# A nanobody against a clostridial small heat shock protein-like chaperone

The target is a molecular chaperone (small heat shock protein)-like protein from unclassified Clostridia, possibly a single domain of it.

Target sequence: MFQTQVAWPYQSSAVQRFIIPGGPAGVVIPKLDIYETQSQVVYILEVPGIDNDRLEVEIEGRNIRVSAPILNINPQEASYRYQERQKGQLFRIMEIVPDVDPDSVTANVRNGLLELRFKKLEDNRRGRKINVNILQ

Starting nanobody, numbered sequentially like the target: QVQLVESGGGLVQAGGSLRLSCTASGRTSDISAVAWFRQAPGKEREFLATVFWDSGNAYYMDSVKGRFTISRDKGKNTVYLQMDSLKPEDTAVYYCTAWDFAIGEFAYWGQGTQVTVSS

Predicted structure:
């Protein structure tokens, strides 16, 4: 693993990822890690207890929306003695990092983790000098 | 700073329709999506629908899908919630909110508008 620092602008606020657990009422904002390899960038979102069949990952331009209902266990003829699970919708919008191909994304969910995996663009953009034509 | 102002709430008979508006002002270039929530008396706030600001693509919770339509008008910096086939259980204060890319959360909230559906 090689990576040293995150240059991710939407995490600039000191409190953005430290929102009240569960986010605003009715919405749970999944925690997110982004890591990279030589060829890929991978987003890992914590998505425990969601309805996997209704999990939606939508890409629009360079934005990703992840949305899923949290499973509502509401048994008939029963009373809760204790209840602290958040209800409602898991929801997060993220920006796609600029150095990947958005169309290369794959999405997999396993063990309560959603993995969004992108291929990096081939790196022909390392710094290079451009010839200046001087027209006389 | 983004400011959101809801309008269009009121009293309506069951089966009727209302259209809510949410107008944004301030630094609106930071907005990526707008959503509507509601809160009925004695209940927790409930997420209803969201729309991407740039594309206009929308997502709806099952409880309102088919009855509510979210849309936006970029020229007016306004998001709408068209509510049809209203039921008494739709009675609530309705809030609009905007997602801030830099913060990574719904960071801006209006003060809400009351919708009351009589039977």
């Amino acid at each position: 693993m090689f990576q040293t620092q995150v240059a991710w602008p939407y995490q600039s606020s000191a409190v953005q990822r430290f929102i009240i657990p569960g986010g605003p009422a009715g919405v749970v904002i999944p925690k997110l890690d982004i890591y990279e390899t030589q060829s890929q960038v991978v987003y890992i979102l914590e998505v425990p207890g969601i309805d996997n069949d209704r999990l939606e990952v939508e890409i629009e331009g360079r934005n990703i929306r992840v949305s899923a209902p949290i499973l509502n266990i509401n048994p008939q003829e029963a009373s809760y003695r204790y209840q602290e699970r958040q209800k409602g919708q898991l929801f997060r919008i993220m920006e796609i990092v600029p150095d990947v191909d958005p169309d290369s994304v794959t999405a997999n969910v396993r063990n309560g983790l959603l993995e969004l995996r992108f291929k990096k663009l081939e790196d022909n953009r390392r710094g290079r000098k451009i010839n200046v034509n001087i027209l006389q | 700073q983004v400011q959101l102002v809801e309008s269009g709430g009121g009293l309506v008979q069951a089966g009727g329709s209302l259209r809510l508006s949410c107008t944004a002002s301030g630094r609106t270039s930071d907005i990526s999506a707008v959503a509507w929530f509601r809160q009925a008396p004695g209940k927790e706030r409930e997420f209803l629908a969201t729309v991407f600001w740039d594309s206009g693509n929308a997502y709806y919770m099952d409880s309102v899908k088919g009855r509510f339509t979210i849309s936006r008008d970029k020229g007016k910096n306004t998001v709408y919630l068209q509510m049809d086939s209203l039921k008494p259980e739709d009675t609530a204060v309705y809030y609009c909110t905007a997602w801030d890319f830099a913060i990574g959360e719904f960071a801006y909230w209006g003060q809400g508008t009351q919708v009351t559906v009589s039977s």

All structures and outcomes here are computed predictions of the interface, with nothing measured in the lab.

## CDR3 and its neighbours

What happens when the nanobody takes N57->A in CDR2, along with A102->L and F106->L in CDR3? The mutant scores below the starting design, our first incumbent. N57 originally hydrogen-bonds to the target's E58 and E60, F106 rests against the target's F91, and A102 has no steady partner. Alanine cannot make those bonds and leucine has no aromatic ring, so either loss could matter. The mutant has no reliable pose to tell us which.

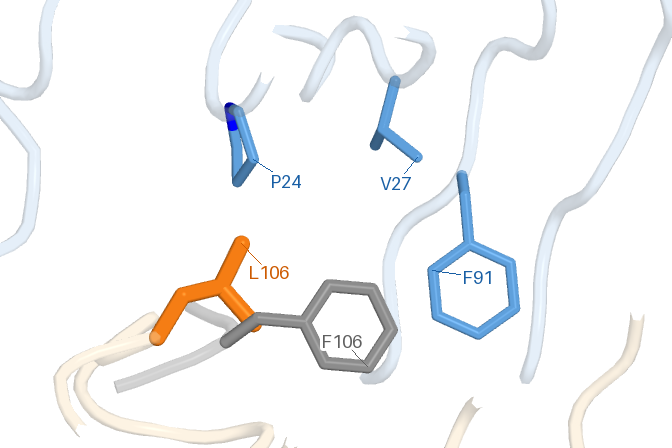
F106->L, overlaid on the starting pose near P24, V27 and F91, with the old side chain gray, the new one orange and target residues blue. Dashes in these pictures mark polar contacts in a single prediction; some don't hold up in repeat predictions, and the text doesn't count them.

How about I103->M, also in CDR3? This mutation is predicted to be neutral. Neither isoleucine nor methionine holds on to the target, so exchanging one hydrophobic side chain for another probably has little to act on. The incumbent stays.

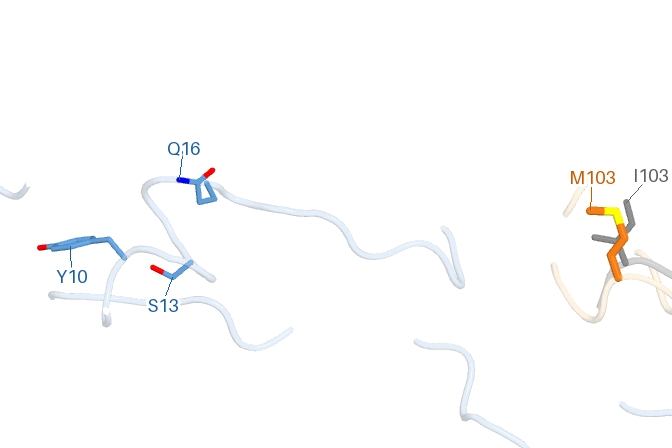
I103->M, with the target's Y10, S13 and Q16.

## CDR2 and the target's strands

What does S32->E in CDR1 do alongside F52->V in CDR2? The modelled interaction gets weaker, and the pair is dropped. In the incumbent, F52 lies across the target's E60, R65 and I93, while S32 just grazes I93. Valine may be too short to span that surface, and glutamate brings a charge close to a hydrophobic residue. Both ideas are inferences, since the mutant's placement is uncertain.

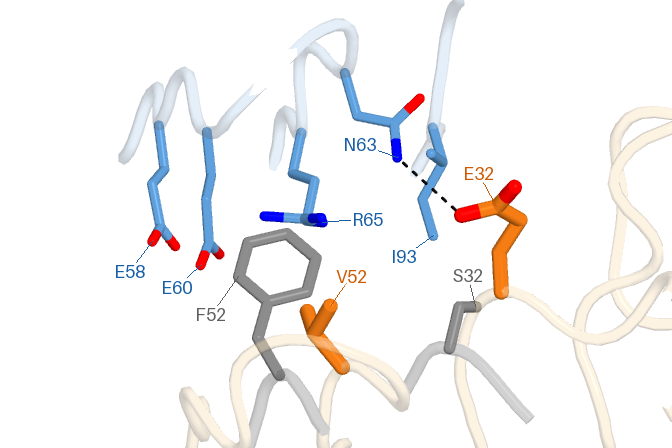
F52->V and S32->E, with the target's E58, E60, N63, R65 and I93.

How does T50->E in CDR2 fare with A102->M? The combination is predicted to be deleterious and is not kept. T50 sits against the target's F91, whereas A102 makes no lasting contact. No convincing complex emerges, but pressing a carboxylate against a phenyl ring would plausibly cost hydration and offer little in return. The methionine's share is unknown.

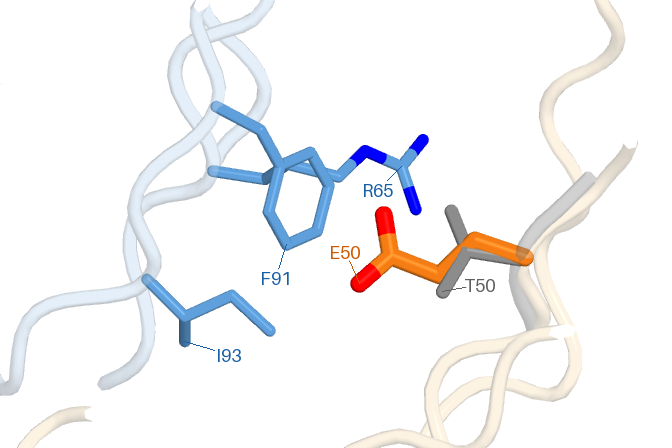
T50->E, overlaid on the incumbent's pose near the target's R65, F91 and I93.

What if F52->W and S55->H in CDR2 join F106->L? This mutant scores far below the incumbent and is discarded. S55 normally hydrogen-bonds to the target's E60, which F52 also touches. Enlarging both side chains may crowd that glutamate, while leucine removes the ring that F106 sets against the target's F91. Without a dependable pose, the effects cannot be separated.

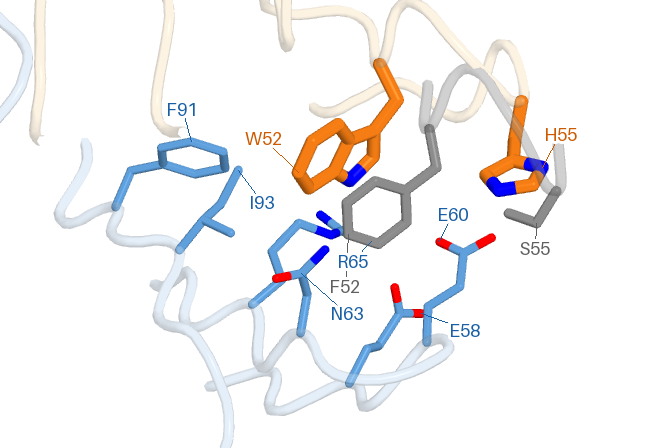
F52->W and S55->H, with target residues including E60, R65 and I93.

And D30->N in CDR1 with F52->M? The modelled interaction gets stronger, and this mutant becomes the incumbent. Position 30 has no steady contact before or after. M52 keeps the phenylalanine's packing on the target's E60 and I93, with less on R65. The pose shifts, bringing the nanobody's W109 onto the target's V27 and parting its Y59 and F101 from S67 and I93, respectively. Methionine may offer more reach than valine with less bulk than tryptophan, though none of these was tested alone.

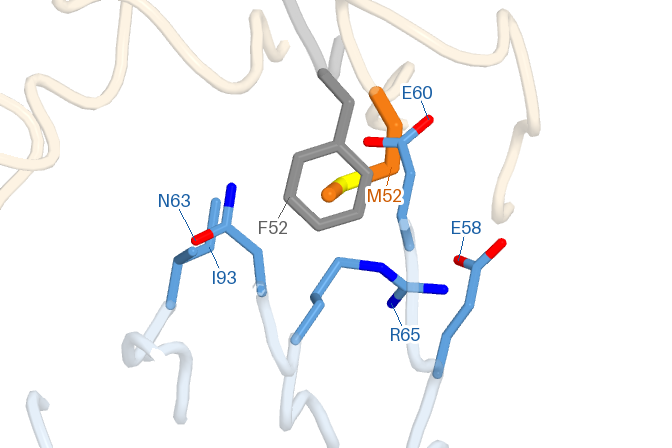
F52->M, with the target's E58, E60, N63, R65 and I93.

## Around the target's F91 and R65

What comes of pairing D54->E in CDR2 with F106->V? The pair is predicted to be strongly deleterious, so the incumbent stands. D54 has no consistent partner, but F106 now packs against both V27 and F91 of the target. A short, branched valine would struggle to bridge them. That is the likelier problem, although the mutant cannot be placed with confidence.

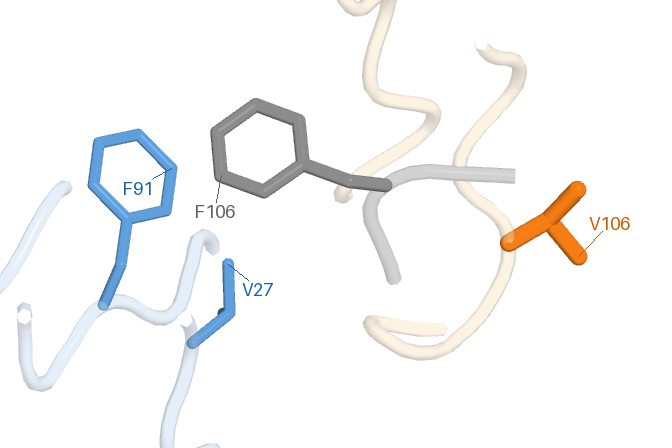
F106->V, overlaid on the incumbent's pose beside the target's V27 and F91.

What about A33->G in CDR1 and Y59->L in CDR2? The mutant scores about level with the incumbent and is not adopted. Position 33 only brushes the target's I93 either way. Y59 packs on the target's E56 and R65, and leucine retains just R65. As the pose shifts, the nanobody's F47 and M61 gain packing on V27 and Q89, and its W99 hydrogen-bonds to the I93 backbone. Contacts with the target's K87 and P69 disappear, as does W109's with V27. The gains and losses may simply cancel.

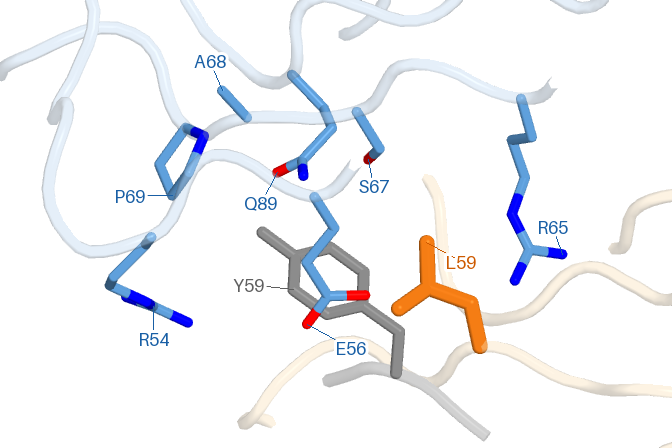
Y59->L, with target residues including E56, R65 and S67.

How do T50->L and Y59->K in CDR2 combine with G104->F in CDR3? The modelled interaction gets much weaker, no credible pose remains, and all three are dropped. Leucine could overfill the space where T50 meets the target's F91. Lysine puts a positive charge where Y59 lies against the target's R65, and phenylalanine adds a ring where glycine only skims the target's I29. Any of these could contribute.

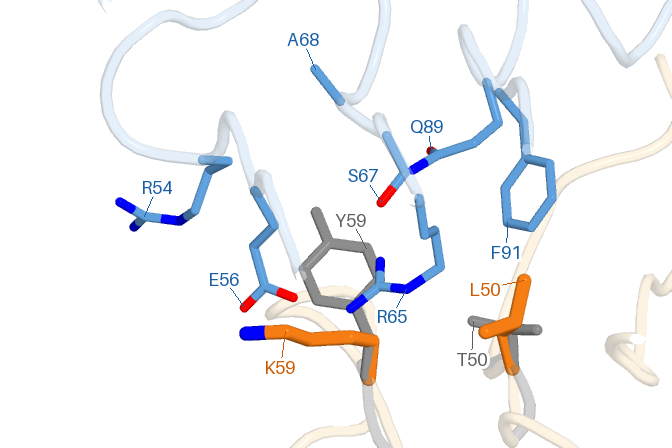
Y59->K and T50->L, overlaid on the incumbent's pose near target residues including E56, R65 and F91.

What does F106->V do alone? It scores far below the incumbent and is rejected, with no trustworthy pose. The earlier pair therefore did not need D54->E to fare badly. F106 covers the target's V27 and F91, and both mutants with leucine here also lost ground, so a broad aromatic side chain appears to suit this hydrophobic patch.

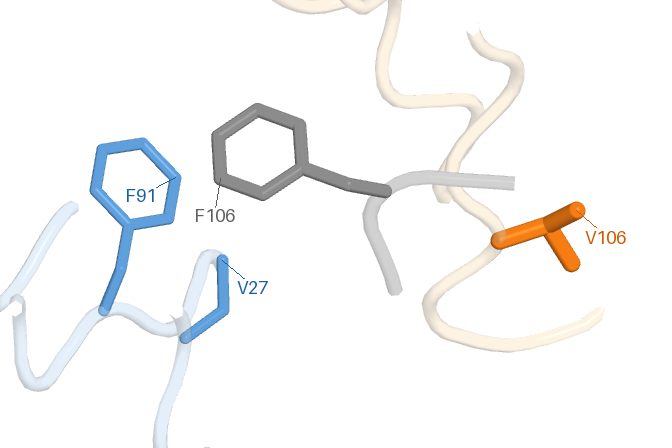
The single mutation F106->V, overlaid on the incumbent's pose with the target's V27 and F91.

## Along the target's I93 strand

What is the effect of F101->L in CDR3? This mutation is predicted to be beneficial and is carried forward. In the incumbent, F101 has no steady contact, whereas leucine settles against the target's N63, I93, M94 and E95, even as the nanobody's W109 loses V27. Phenylalanine reached those same residues in the starting design, so leucine may just fit better in the shifted pose.

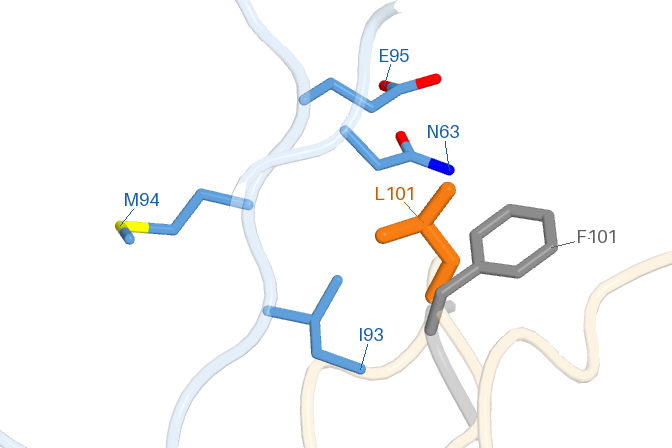
F101->L, with the target's N63, I93, M94 and E95.

What follows from S32->A, T50->V and G104->S, one in each CDR? The mutant scores above the incumbent and replaces it. A32 and V50 keep their predecessors' packing on the target's I93 and F91, now without hydroxyl groups, which should suit those hydrophobic partners. S104 lightly touches R92 and I93 as well as I29.

The pose moves too. The nanobody's F47 reaches F91, and its N57 and Y59 gain hydrogen bonds to E60 and E58, respectively. M52 loses its remaining contact with R65, and S55 loses a backbone bond to E60, but the nanobody's D54 also moves away from the like charge of E60. No single mutation can take the credit.

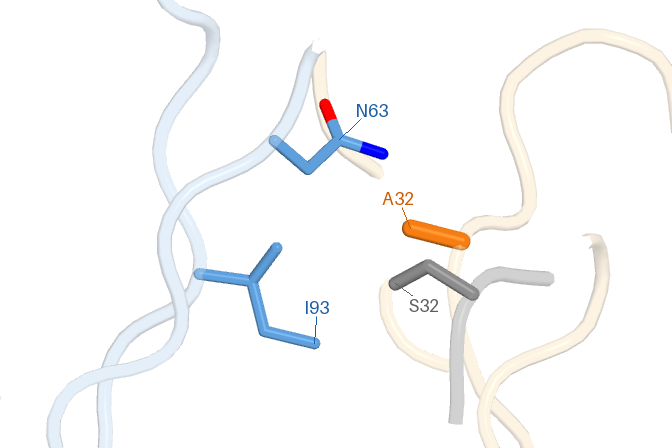
S32->A, with the target's N63 and I93.

## CDR1 and CDR2

What happens with V34->Y in CDR1 and A58->G in CDR2? The modelled interaction gets stronger, making this the new incumbent. Neither position steadily touches the target before or after, so the contacts do not explain the gain. An indirect effect on loop shape is possible.

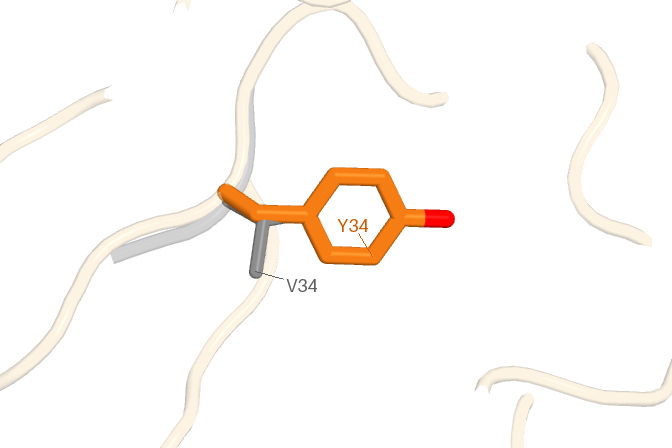
V34->Y, with no target residue close enough to draw.

How does Y59->Q perform? It is predicted to be deleterious, and tyrosine stays. Y59 now packs along the target's E58, E60 and R65 and hydrogen-bonds to E60. Glutamine instead makes hydrogen bonds to E56, R65 and S67. Exposed polar groups already bond well with water, so the new bonds may not repay the lost packing. This also fits the neutral leucine mutant, which kept its packing on R65.

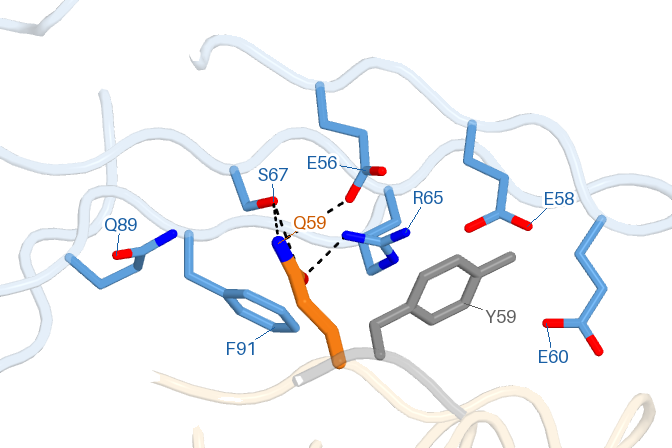
Y59->Q, with target residues including E56, E58, E60, R65 and S67.

## CDR3 near the target's I29 and R92

What do V50->L and CDR3's W99->Q do together? The mutant scores far below the incumbent and is set aside, with no well-defined pose. W99 spreads over the target's I29, F91, R92 and I93 and hydrogen-bonds to the I93 backbone. Glutamine can donate a hydrogen bond but cannot replace that broad nonpolar surface. Leucine may also crowd F91, as suspected earlier, so the loss cannot be assigned to W99->Q alone.

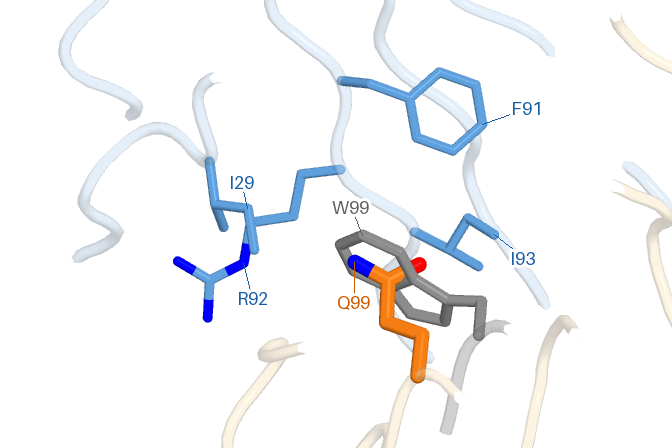
W99->Q, with the target's I29, F91, R92 and I93.

What about S104->G with E105->G? The pair is predicted to be neutral and is not kept. In the incumbent, S104 hydrogen-bonds to the target's R92, while glycine merely brushes R92 and I29. Position 105 grazes I29 either way, and the nanobody's L101 gains packing on M94. The serine's bond seems dispensable, or else compensated.

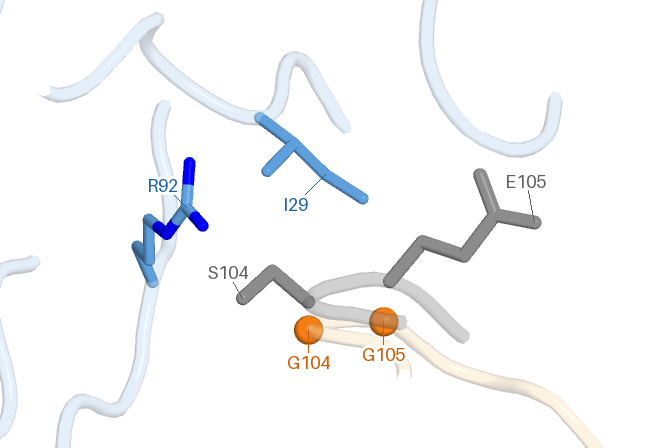
S104->G and E105->G, with the target's I29 and R92.

## The whole interface

The best design carries D30->N, S32->A, V34->Y, T50->V, F52->M, A58->G, F101->L and G104->S. It scores far above the start, and its interface is predicted with confidence.

Final sequence: QVQLVESGGGLVQAGGSLRLSCTASGRTSNIAAYAWFRQAPGKEREFLAVVMWDSGNGYYMDSVKGRFTISRDKGKNTVYLQMDSLKPEDTAVYYCTAWDLAISEFAYWGQGTQVTVSS

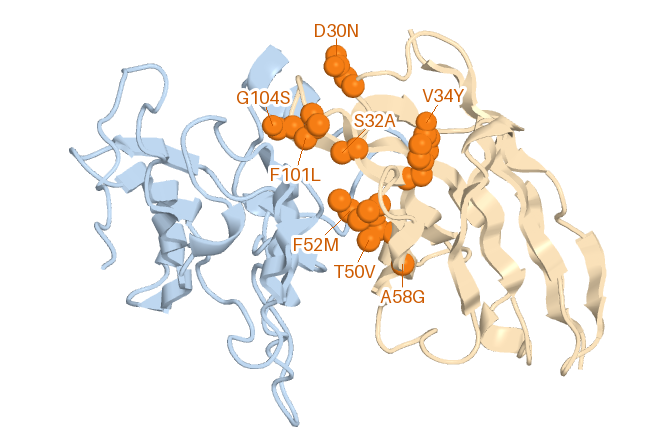
The final complex, with the target pale blue, the nanobody pale orange and the side chains that differ from the start as orange spheres.

The predictions favor a binder that covers the target's hydrophobic V27, I29, F91 and I93. In this nanobody, that means aromatics at W99 and F106, supported by framework F37 and F47, a compact valine at 50, a flexible methionine at 52 and leucine at 101. The evidence is most direct for F106 and L101, both tested by single mutations.

Around that core, the favored design meets the target's E60 with uncharged hydrogen-bonding groups from S55, N57 and Y59, whose ring also lies along R65. The framework adds a salt bridge from D62 to the target's R54, and hydrogen bonds from R45 to the backbone of the target's G22 and G23.

The predictions argue against shrinking F106 or trading Y59's packing for polar contacts. More tentatively, because these mutations came in groups, they disfavor a charged or larger residue at 50, valine or tryptophan at 52, glutamine at 99 and bulk at 104.